# Replacements in an antibody Fv against micrococcal nuclease

Target, micrococcal nuclease from Flavobacterium: MKKNLLLLFLVFASVVSAQEATPTIENINSFEGKTITICEKVTGVHETKGENVILNFGKAYPNNAFSIIIFKRDREKFSYNPLEFLNEKTICITGTVIMYKGKPEIVIKYESEIVIK

Starting Fv, with VH and VL each numbered sequentially: VH: DVQLQESGPSLVKPSQTLSLTCSVTGDTKNAIGWSWIRKFPGNRLEYMGYVLTNGDTDYNPSLKSRISITRDTSKNQYYLDLNSVTTEDTATYYCANWKGSYWGQGTLVTVSA VL: DIVLTQSPATLSVTPGNSVSLSCRASQSIRSYLHWYQQKSHESPRLLIKAASTRMSGIPSRFSGSGSGTDFTLSINSVETEDFGMYFCQQGYGRIPTFGGGTKLEIK

A model of the two together, with the target as the first chain:
């Protein structure tokens, strides 16, 4: 009886503990719905037909670990072209992790949400 | 706020290396990088290049063989070296933050025999 | 290289009148165009970023517009402190370039 209750508490504590880890390309899936800061190297860039900017991280597309998206209306307010400038840079991004087509994605609205490291 | 100041020689002989220092003070925690820009007689501006906070550099292709931008982050100082100068390099030299919202006062460098 | 062509080279105006300064890019630079003012014996001052975003502390009589290849800096009711050089700068490429400038002078 008591041992089974302790196992339930250990499983629950493990789930809570995983949410305290520093976000990385290896663990970002566990942060769905959370606002995080993640620092990783941009490994690819893409402009959609809608003129949105996508930055990919981890392996090359389509096997990338996550992406950020900057919608056209937001990228137009940047002081620099993120498609040109951010490729191959290591950047820290602050934003909320959502799932899009089975992959983590962060929507970026302001250039202040991106810091070059 | 950030303050920038250029320093270095005001007179350089042809074929020598022009070396300038940009000293940066104030709050730099959100800085992206630092740029060198020059203004020729006749009011033409030329963007020379930059160094980012991570040490990455990029240079104007017209200067690529002659320019080097380096840094000492412990002193918050950023350096311009321009090799093999000619009289055509006579200009006022500015340093600025990468976004261009803060500029030094500028330093006039004359290249003359 | 992305070439920026500013016109006119010199613009003479009586204080109180309004003016428009043109900057034309050799290729589309979307909205990545900045406007600087430089008065005599001063450093350049960033007025407008990203074609239309006025920097903090810049008077509301300054406004920017345009996208793609054609850009305009407008000054409504020019004041005597506005005379000087105006430069556009592109932030589209890895290395920015400047236009040749427009001198705003008293008529």
């Amino acid at each position: 009886m008591k041992k089974n209750l302790l196992l339930l508490f250990l499983v629950f504590a493990s789930v809570v503990s995983a949410q305290e880890a520093t976000p990385t390309i290896e663990n970002i899936n566990s942060f769905e719905g959370k606002t995080i800061t993640i620092c990783e190297k941009v490994t690819g860039v893409h402009e959609t037909k809608g003129e949105n900017v996508i930055l990919n991280f981890g392996k090359a597309y389509p096997n990338n670990a996550f992406s950020i998206i900057i919608f056209k209306r937001d990228r137009e307010k940047f002081s620099y072209n993120p498609l040109e400038f951010l490729n191959e840079k290591t950047i820290c991004i602050t934003g909320t992790v959502i799932m899009y087509k089975g992959k983590p994605e962060i929507v970026i609205k302001y250039e202040s949400e991106i810091v070059i490291k | 706020d950030v303050q920038l100041q250029e320093s270095g020689p005001s007179l350089v002989k042809p074929s020598q290396t022009l070396s300038l220092t940009c000293s940066v003070t104030g709050d730099t925690k959100n800085a992206i990088g630092w740029s060198w820009i020059r203004k020729f007689p006749g009011n033409r501006l030329e963007y020379m290049g930059y160094v980012l906070t991570n040490g990455d550099t990029d240079y104007n292709p017209s200067l690529k063989s002659r320019i080097s931008i380096t840094r000492d982050t412990s002193k918050n100082q950023y350096y311009l070296d321009l090799n093999s100068v000619t009289t055509e390099d006579t200009a006022t030299y500015y340093c600025a933050n990468w976004k261009g919202s803060y500029w030094g006062q500028g330093t006039l460098v004359t290249v003359s025999a | 290289d992305i070439v920026l062509t500013q016109s006119p080279a010199t613009l003479s105006v009586t204080p109180g009148n309004s003016v428009s300064l043109s900057c034309r890019a050799s290729q589309s630079i979307r909205s990545y165009l900045h406007w600087y003012q430089q008065k005599s014996h001063e450093s350049p001052r960033l007025l407008i970023k990203a074609a239309s975003t006025r920097m903090s502390g810049i008077p509301s009589r300054f406004s920017g517009s345009g996208s793609g290849t054609d850009f305009t800096l407008s000054i409504n009711s020019v004041e005597t402190e506005d005379f000087g050089m105006y430069f556009c700068q592109q932030g589209y490429g890895r290395i920015p370039t400047f236009g040749g400038g427009t001198k705003l002078e008293i008529k």

All structures and binding outcomes here are computed predictions, not measurements.

## Round 1: VL Y92L

VL Y92, in CDR-L3, rests against target N81. So, the Y92L variant versus the starting design, which is the first template: the variant is predicted to bind far more weakly.

No reliable complex emerges, so the new contacts are unknown. The flat ring may suit the target's N81 amide better than a branched side chain does. The template is unchanged.

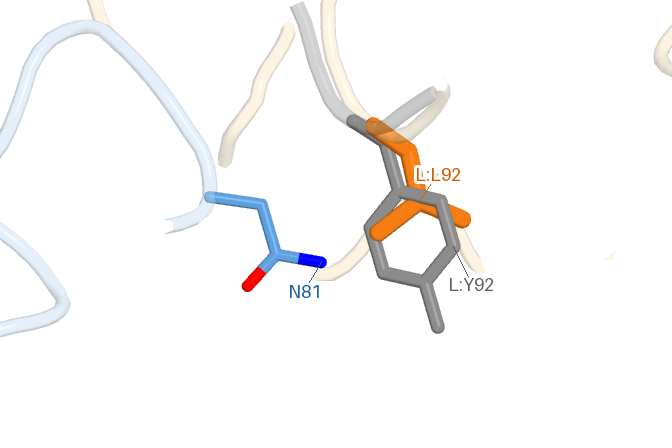
VL Y92L beside target N81, with the old side chain gray, the new one orange and target residues blue. Throughout, dashed lines are the polar contacts of just the one model drawn; the text follows the consensus of the predictions, so the two can differ.

## Round 2: VH Y50W

VH Y50, in CDR-H2, lies against target F85. I'd call Y50W a heavy loser for predicted binding.

The variant cannot be placed with confidence. Tryptophan keeps the aromatic character but is perhaps the wrong size or shape for this space. Tyrosine stays.

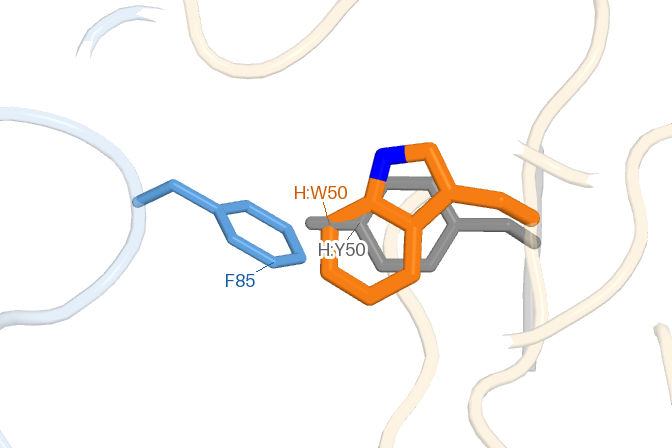
VH Y50W beside target F85.

## Round 3: VH N54Y/VL R30Y

VH N54, in CDR-H2, touches target K117 and hydrogen-bonds to its backbone. VL R30, in CDR-L1, forms salt bridges with target E47 and E51 and lies against the like-charged R75. The modelled grip of the double variant loosens sharply.

Its binding geometry is uncertain. Bulky rings may fit these polar sites poorly, but neither replacement can be blamed alone, and both are dropped.

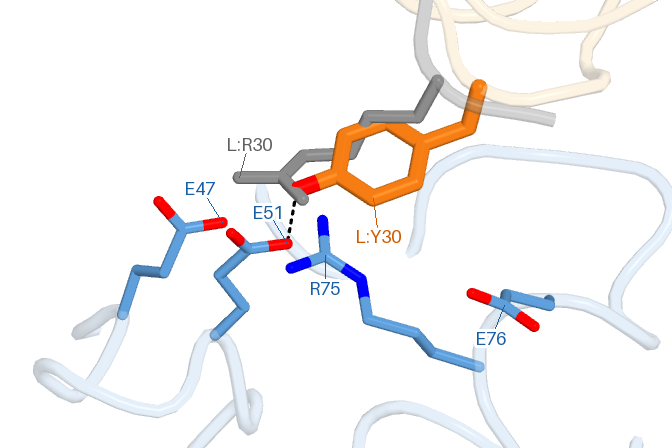
VL R30Y with target E47, E51, R75 and E76.

## Round 4: VL G93L

VL G93, in CDR-L3, has no lasting contact with the target. One would expect the G93L variant to bind more tightly than the template.

The leucine only grazes target E84, while neighbouring VL R94 gains a hydrogen bond to the backbone of target N87. The benefit is probably indirect, since replacing a flexible glycine can steady a loop. G93L enters the template.

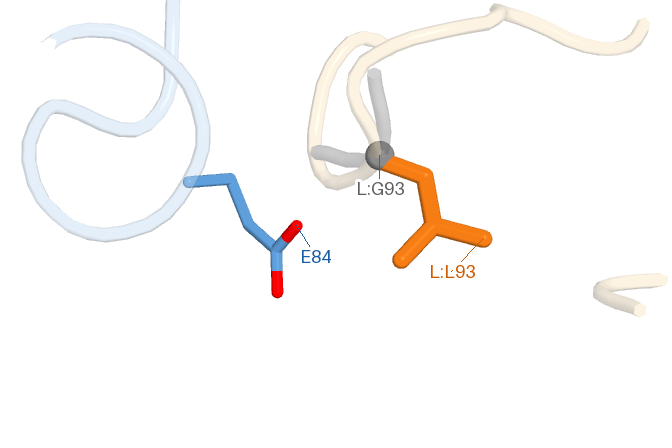
VL G93L beside target E84.

## Round 5: VL R30W

VL R30 pairs with target E47 and E51, close to R75. The binder with R30W should, by prediction, bind less avidly than the template.

Tryptophan lies across target E51, K72, R75 and E76 without the salt bridges. VL S31 loses target E76 and VL Y32 loses a hydrogen bond to target R75, although new links join VH D58 to target K89 and VL Y32 to the target Y80 backbone. The large ring appears to displace CDR-L1, and it is not kept.

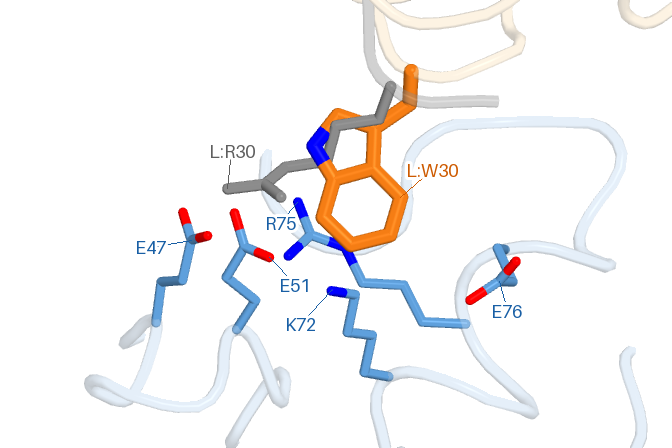
VL R30W with target E47, E51, K72, R75 and E76.

## Round 6: VL R94K

VL R94 hydrogen-bonds to the backbone of target E84 and N87, near the positive K89. So, the R94K variant versus the template: they are predicted to bind about the same.

Lysine still touches target E84 but makes neither hydrogen bond, and VH L52 loses contact with target K89. These interactions seem dispensable here. The template keeps arginine.

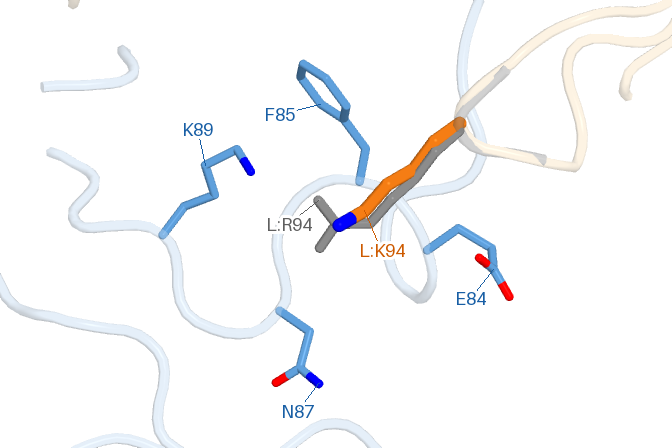
VL R94K with target E84, F85, N87 and K89.

## Round 7: VL R30N

Asparagine replaces the VL arginine that bridges to target E47 and E51. I'd call R30N neutral for predicted binding.

The shorter side chain only brushes target E47, E51 and R75. Relief from repulsion by R75 may offset the missing salt bridges, which suggests that bulk was tryptophan's main problem. The template stands.

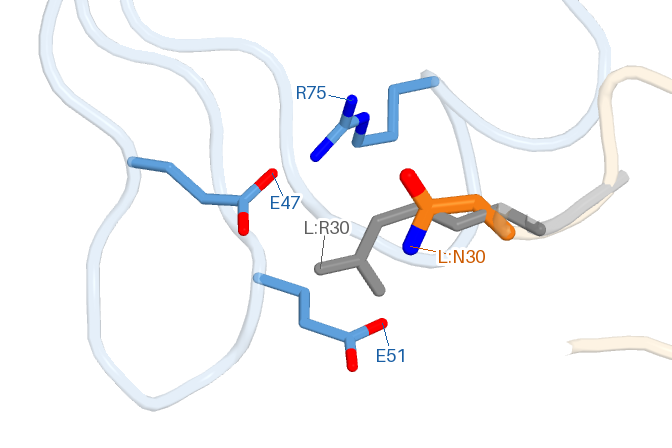
VL R30N with target E47, E51 and R75.

## Round 8: VL S31T/Y32E

In CDR-L1, VL S31 hydrogen-bonds to the backbone of target E76. VL Y32 hydrogen-bonds to target R75 and nestles against F78, Y80, N81 and P82. The computed grip of the S31T/Y32E variant loosens greatly.

No dependable pose results. Glutamate cannot cover the surface the ring did, making it the likelier cause, though the pair is not separated. Both are discarded.

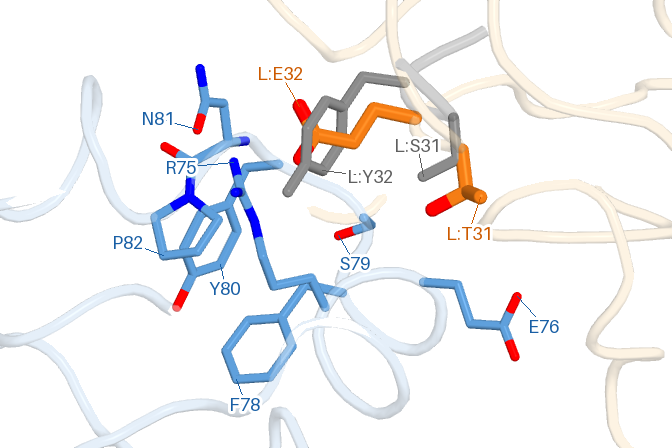
VL S31T/Y32E with target R75, E76 and F78 through P82.

## Round 9: VH N54E/VL R30H/S31Q/R94Y

VH N54 holds target K117, VL R30 pairs with target E47 and E51, VL S31 holds target E76, and VL R94 reaches target E84 and N87. One would expect this variant to bind far more weakly than the template.

VH E54 touches target K117 without the hydrogen bond, and VL H30 scarcely reaches target E51. VL Q31 bonds to the target R75 backbone, while VL Y94 meets target F85 and bonds through its backbone to E84. The unchanged VL Y32 loses its bonds to target R75 and its contact with P82, which may explain part of the drop. None of the four is kept.

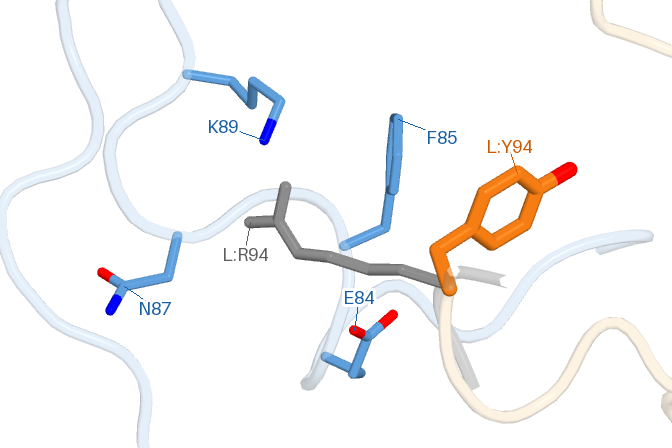
VL R94Y with target E84, F85, N87 and K89.

## Round 10: VL S31N

VL S31 touches target E76 and bonds to its backbone. The binder with S31N is expected to bind about as avidly as the template.

Asparagine only skims target E76, and VL R30 loses its bridge to target E47. VL Y32 trades a bond to target R75 and contact with F78 for a bond to the Y80 backbone. The loop seems able to absorb this rearrangement. Serine remains.

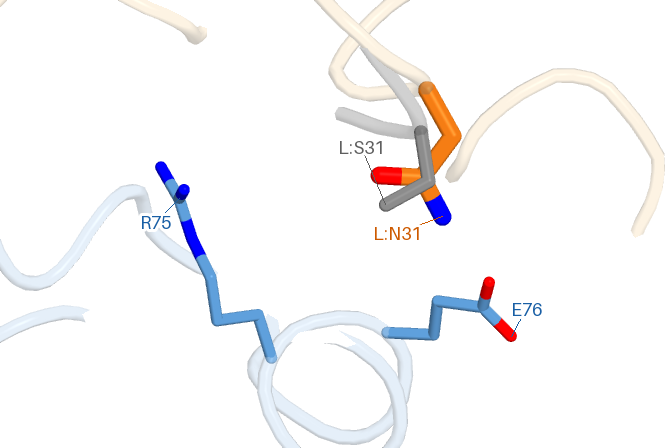
VL S31N with target R75 and E76.

## Round 11: VH Y50S/VL S31A

VH Y50 leans on target F85, and VL S31 bonds to target E76. So, this variant versus the template: the variant is predicted to bind more weakly.

VH S50 makes no stable contact, and VL A31 hardly reaches target E76. Also lost are the contacts of VH L52, VL Y32 and VL R94 with target K89, F78 and N87, respectively. Because VL position 31 tolerates asparagine, the missing ring is the stronger suspect, though it is not isolated. Neither replacement carries forward.

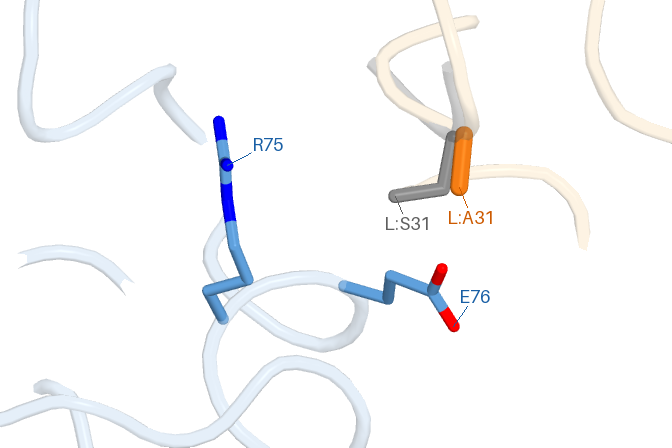
VL S31A with target R75 and E76.

## Round 12: VH Y50I/VL K49S/Y92A/R94L

VH Y50 contacts target F85, and framework VL K49 grazes target S79 and E111. VL Y92 holds target N81, and VL R94 bonds to target E84 and N87. I'd call this set a loser for predicted binding.

VH I50 has no steady partner, VL S49 and A92 make only glancing contacts, and VL L94 settles on target F85. VH T53 gains a bond to the target I116 backbone, but VH N54 and VL Y32 lose theirs to the backbones of target K117 and R75. Removing two rings plausibly costs packing, although individual effects are unresolved. The set is rejected.

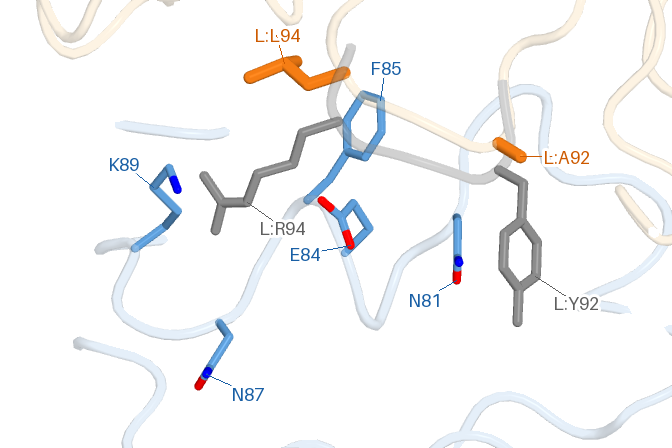
VL Y92A/R94L with target N81, E84, F85, N87 and K89.

## Round 13: VH L52M/VL Y32I/H34Q/Y92V

VH L52, in CDR-H2, touches target F85 and K89. VL Y32 spans the target patch from R75 to P82, VL H34 bonds to the target S79 backbone, and VL Y92 holds target N81. The predicted grip of this variant loosens severely.

There is no trustworthy complex to inspect. Both tyrosines next to target N81 become branched aliphatic residues, a plausible cause given rounds 1 and 8, but the other replacements may contribute. The template is retained.

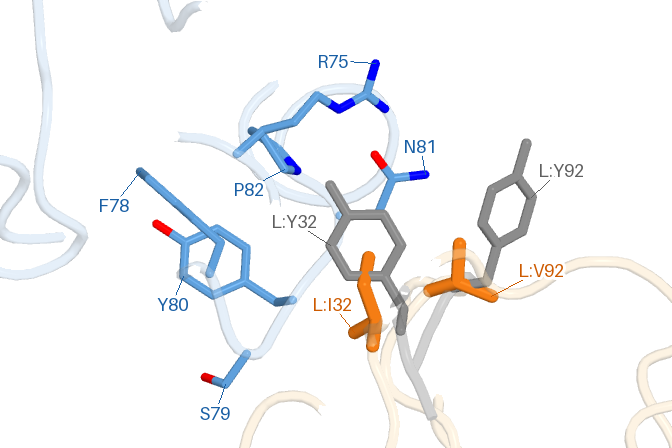
VL Y32I/Y92V with target R75 and F78 through P82.

## Round 14: VH N54R

VH N54 bonds to the backbone of target K117. One would expect the N54R variant to bind more weakly than the template.

Arginine still touches target K117 but bonds to T90 instead. VH I32 and W98 gain contact with target I116, VH L52 leaves target F85, VL R30 switches from target E47 to E76, and VL Y32 loses a bond to target R75. Such distant changes suggest that the long side chain shifts the whole Fv. Asparagine stays.

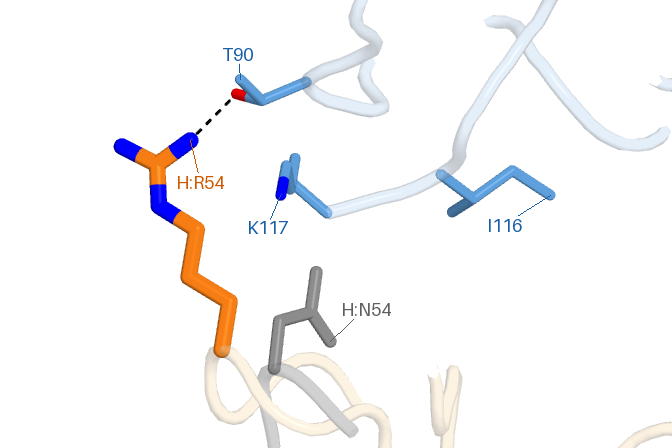
VH N54R with target T90, I116 and K117.

## Round 15: VH K99R/VL R30K

VH K99, in CDR-H3, forms a salt bridge with target E111, and VL R30 pairs with target E47 and E51. The binder with both replacements should bind far more avidly than the template, according to the prediction.

These salt bridges all persist, and VL K30 now rests against target R75 rather than E51. The contacts do not explain so large a gain. Better charge geometry at either site is possible. Both replacements join the template.

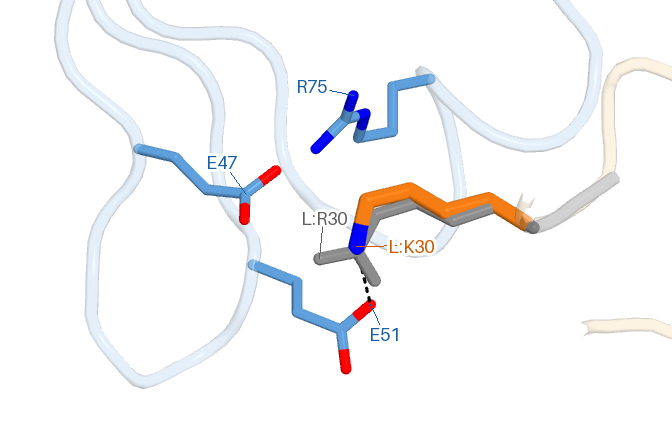
VL R30K with target E47, E51 and R75.

## Round 16: VH L52D/T53N/W98L/VL G91A

VH L52 touches target F85, VH T53 has no steady contact, and VH W98, in CDR-H3, lies on target Y80 and F85. VL G91 shares a backbone hydrogen bond with target N81. So, this variant versus the template: the variant is predicted to bind more tightly.

VH D52 forms a salt bridge with target K89 as VH D56 loses one. VH N53 bonds to the target I116 backbone, and VH N54 to that of target T90. VH L98 retains target F85, VH I32 gains target Y80 and I116, and VL A91 keeps the backbone bond. A closer polar match in CDR-H2 is a plausible reason, but no replacement is isolated. All four are kept.

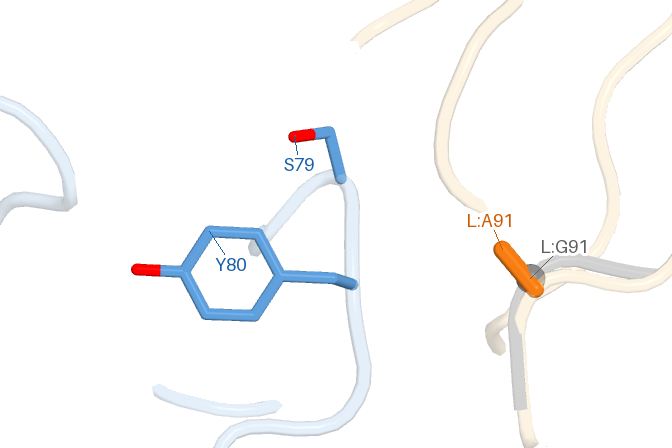
VL G91A with target S79 and Y80.

## The design with VH L52D/T53N/W98L/K99R and VL R30K/G91A/G93L

The best design combines rounds 4, 15 and 16 and is predicted to bind far more tightly than the start, with a confidently modelled interface.

Its sequence: VH: DVQLQESGPSLVKPSQTLSLTCSVTGDTKNAIGWSWIRKFPGNRLEYMGYVDNNGDTDYNPSLKSRISITRDTSKNQYYLDLNSVTTEDTATYYCANLRGSYWGQGTLVTVSA VL: DIVLTQSPATLSVTPGNSVSLSCRASQSIKSYLHWYQQKSHESPRLLIKAASTRMSGIPSRFSGSGSGTDFTLSINSVETEDFGMYFCQQAYLRIPTFGGGTKLEIK

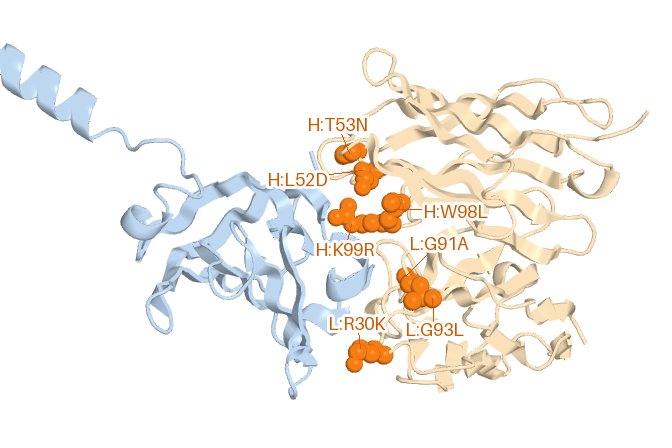
The final complex, with the target pale blue, the Fv pale orange and side chains that differ from the start as orange spheres.

## What this target wants

The predictions favor tyrosines at VL 32, VL 92 and VH 50, covering the target stretch from R75 to F85. Every variant that replaces one fares worse, though only VL Y92L and VH Y50W are tested alone.

Around this core, they favor VL K30 together with VH R99, facing target E47, E51 and E111, and leucine over glycine at VL 93. In CDR-H2 they favor short polar side chains: VH D52 for target K89, and VH N53 and N54 for the target backbone at T90, I116 and K117. The support for VH D52 and N53 comes only in combination with VH L98 and VL A91.

Asparagine at VL 30 or 31 and lysine at VL 94 appear tolerated. The predictions argue against a bulky ring at VL 30, a long side chain at VH 54, and shrinking or enlarging the core tyrosines.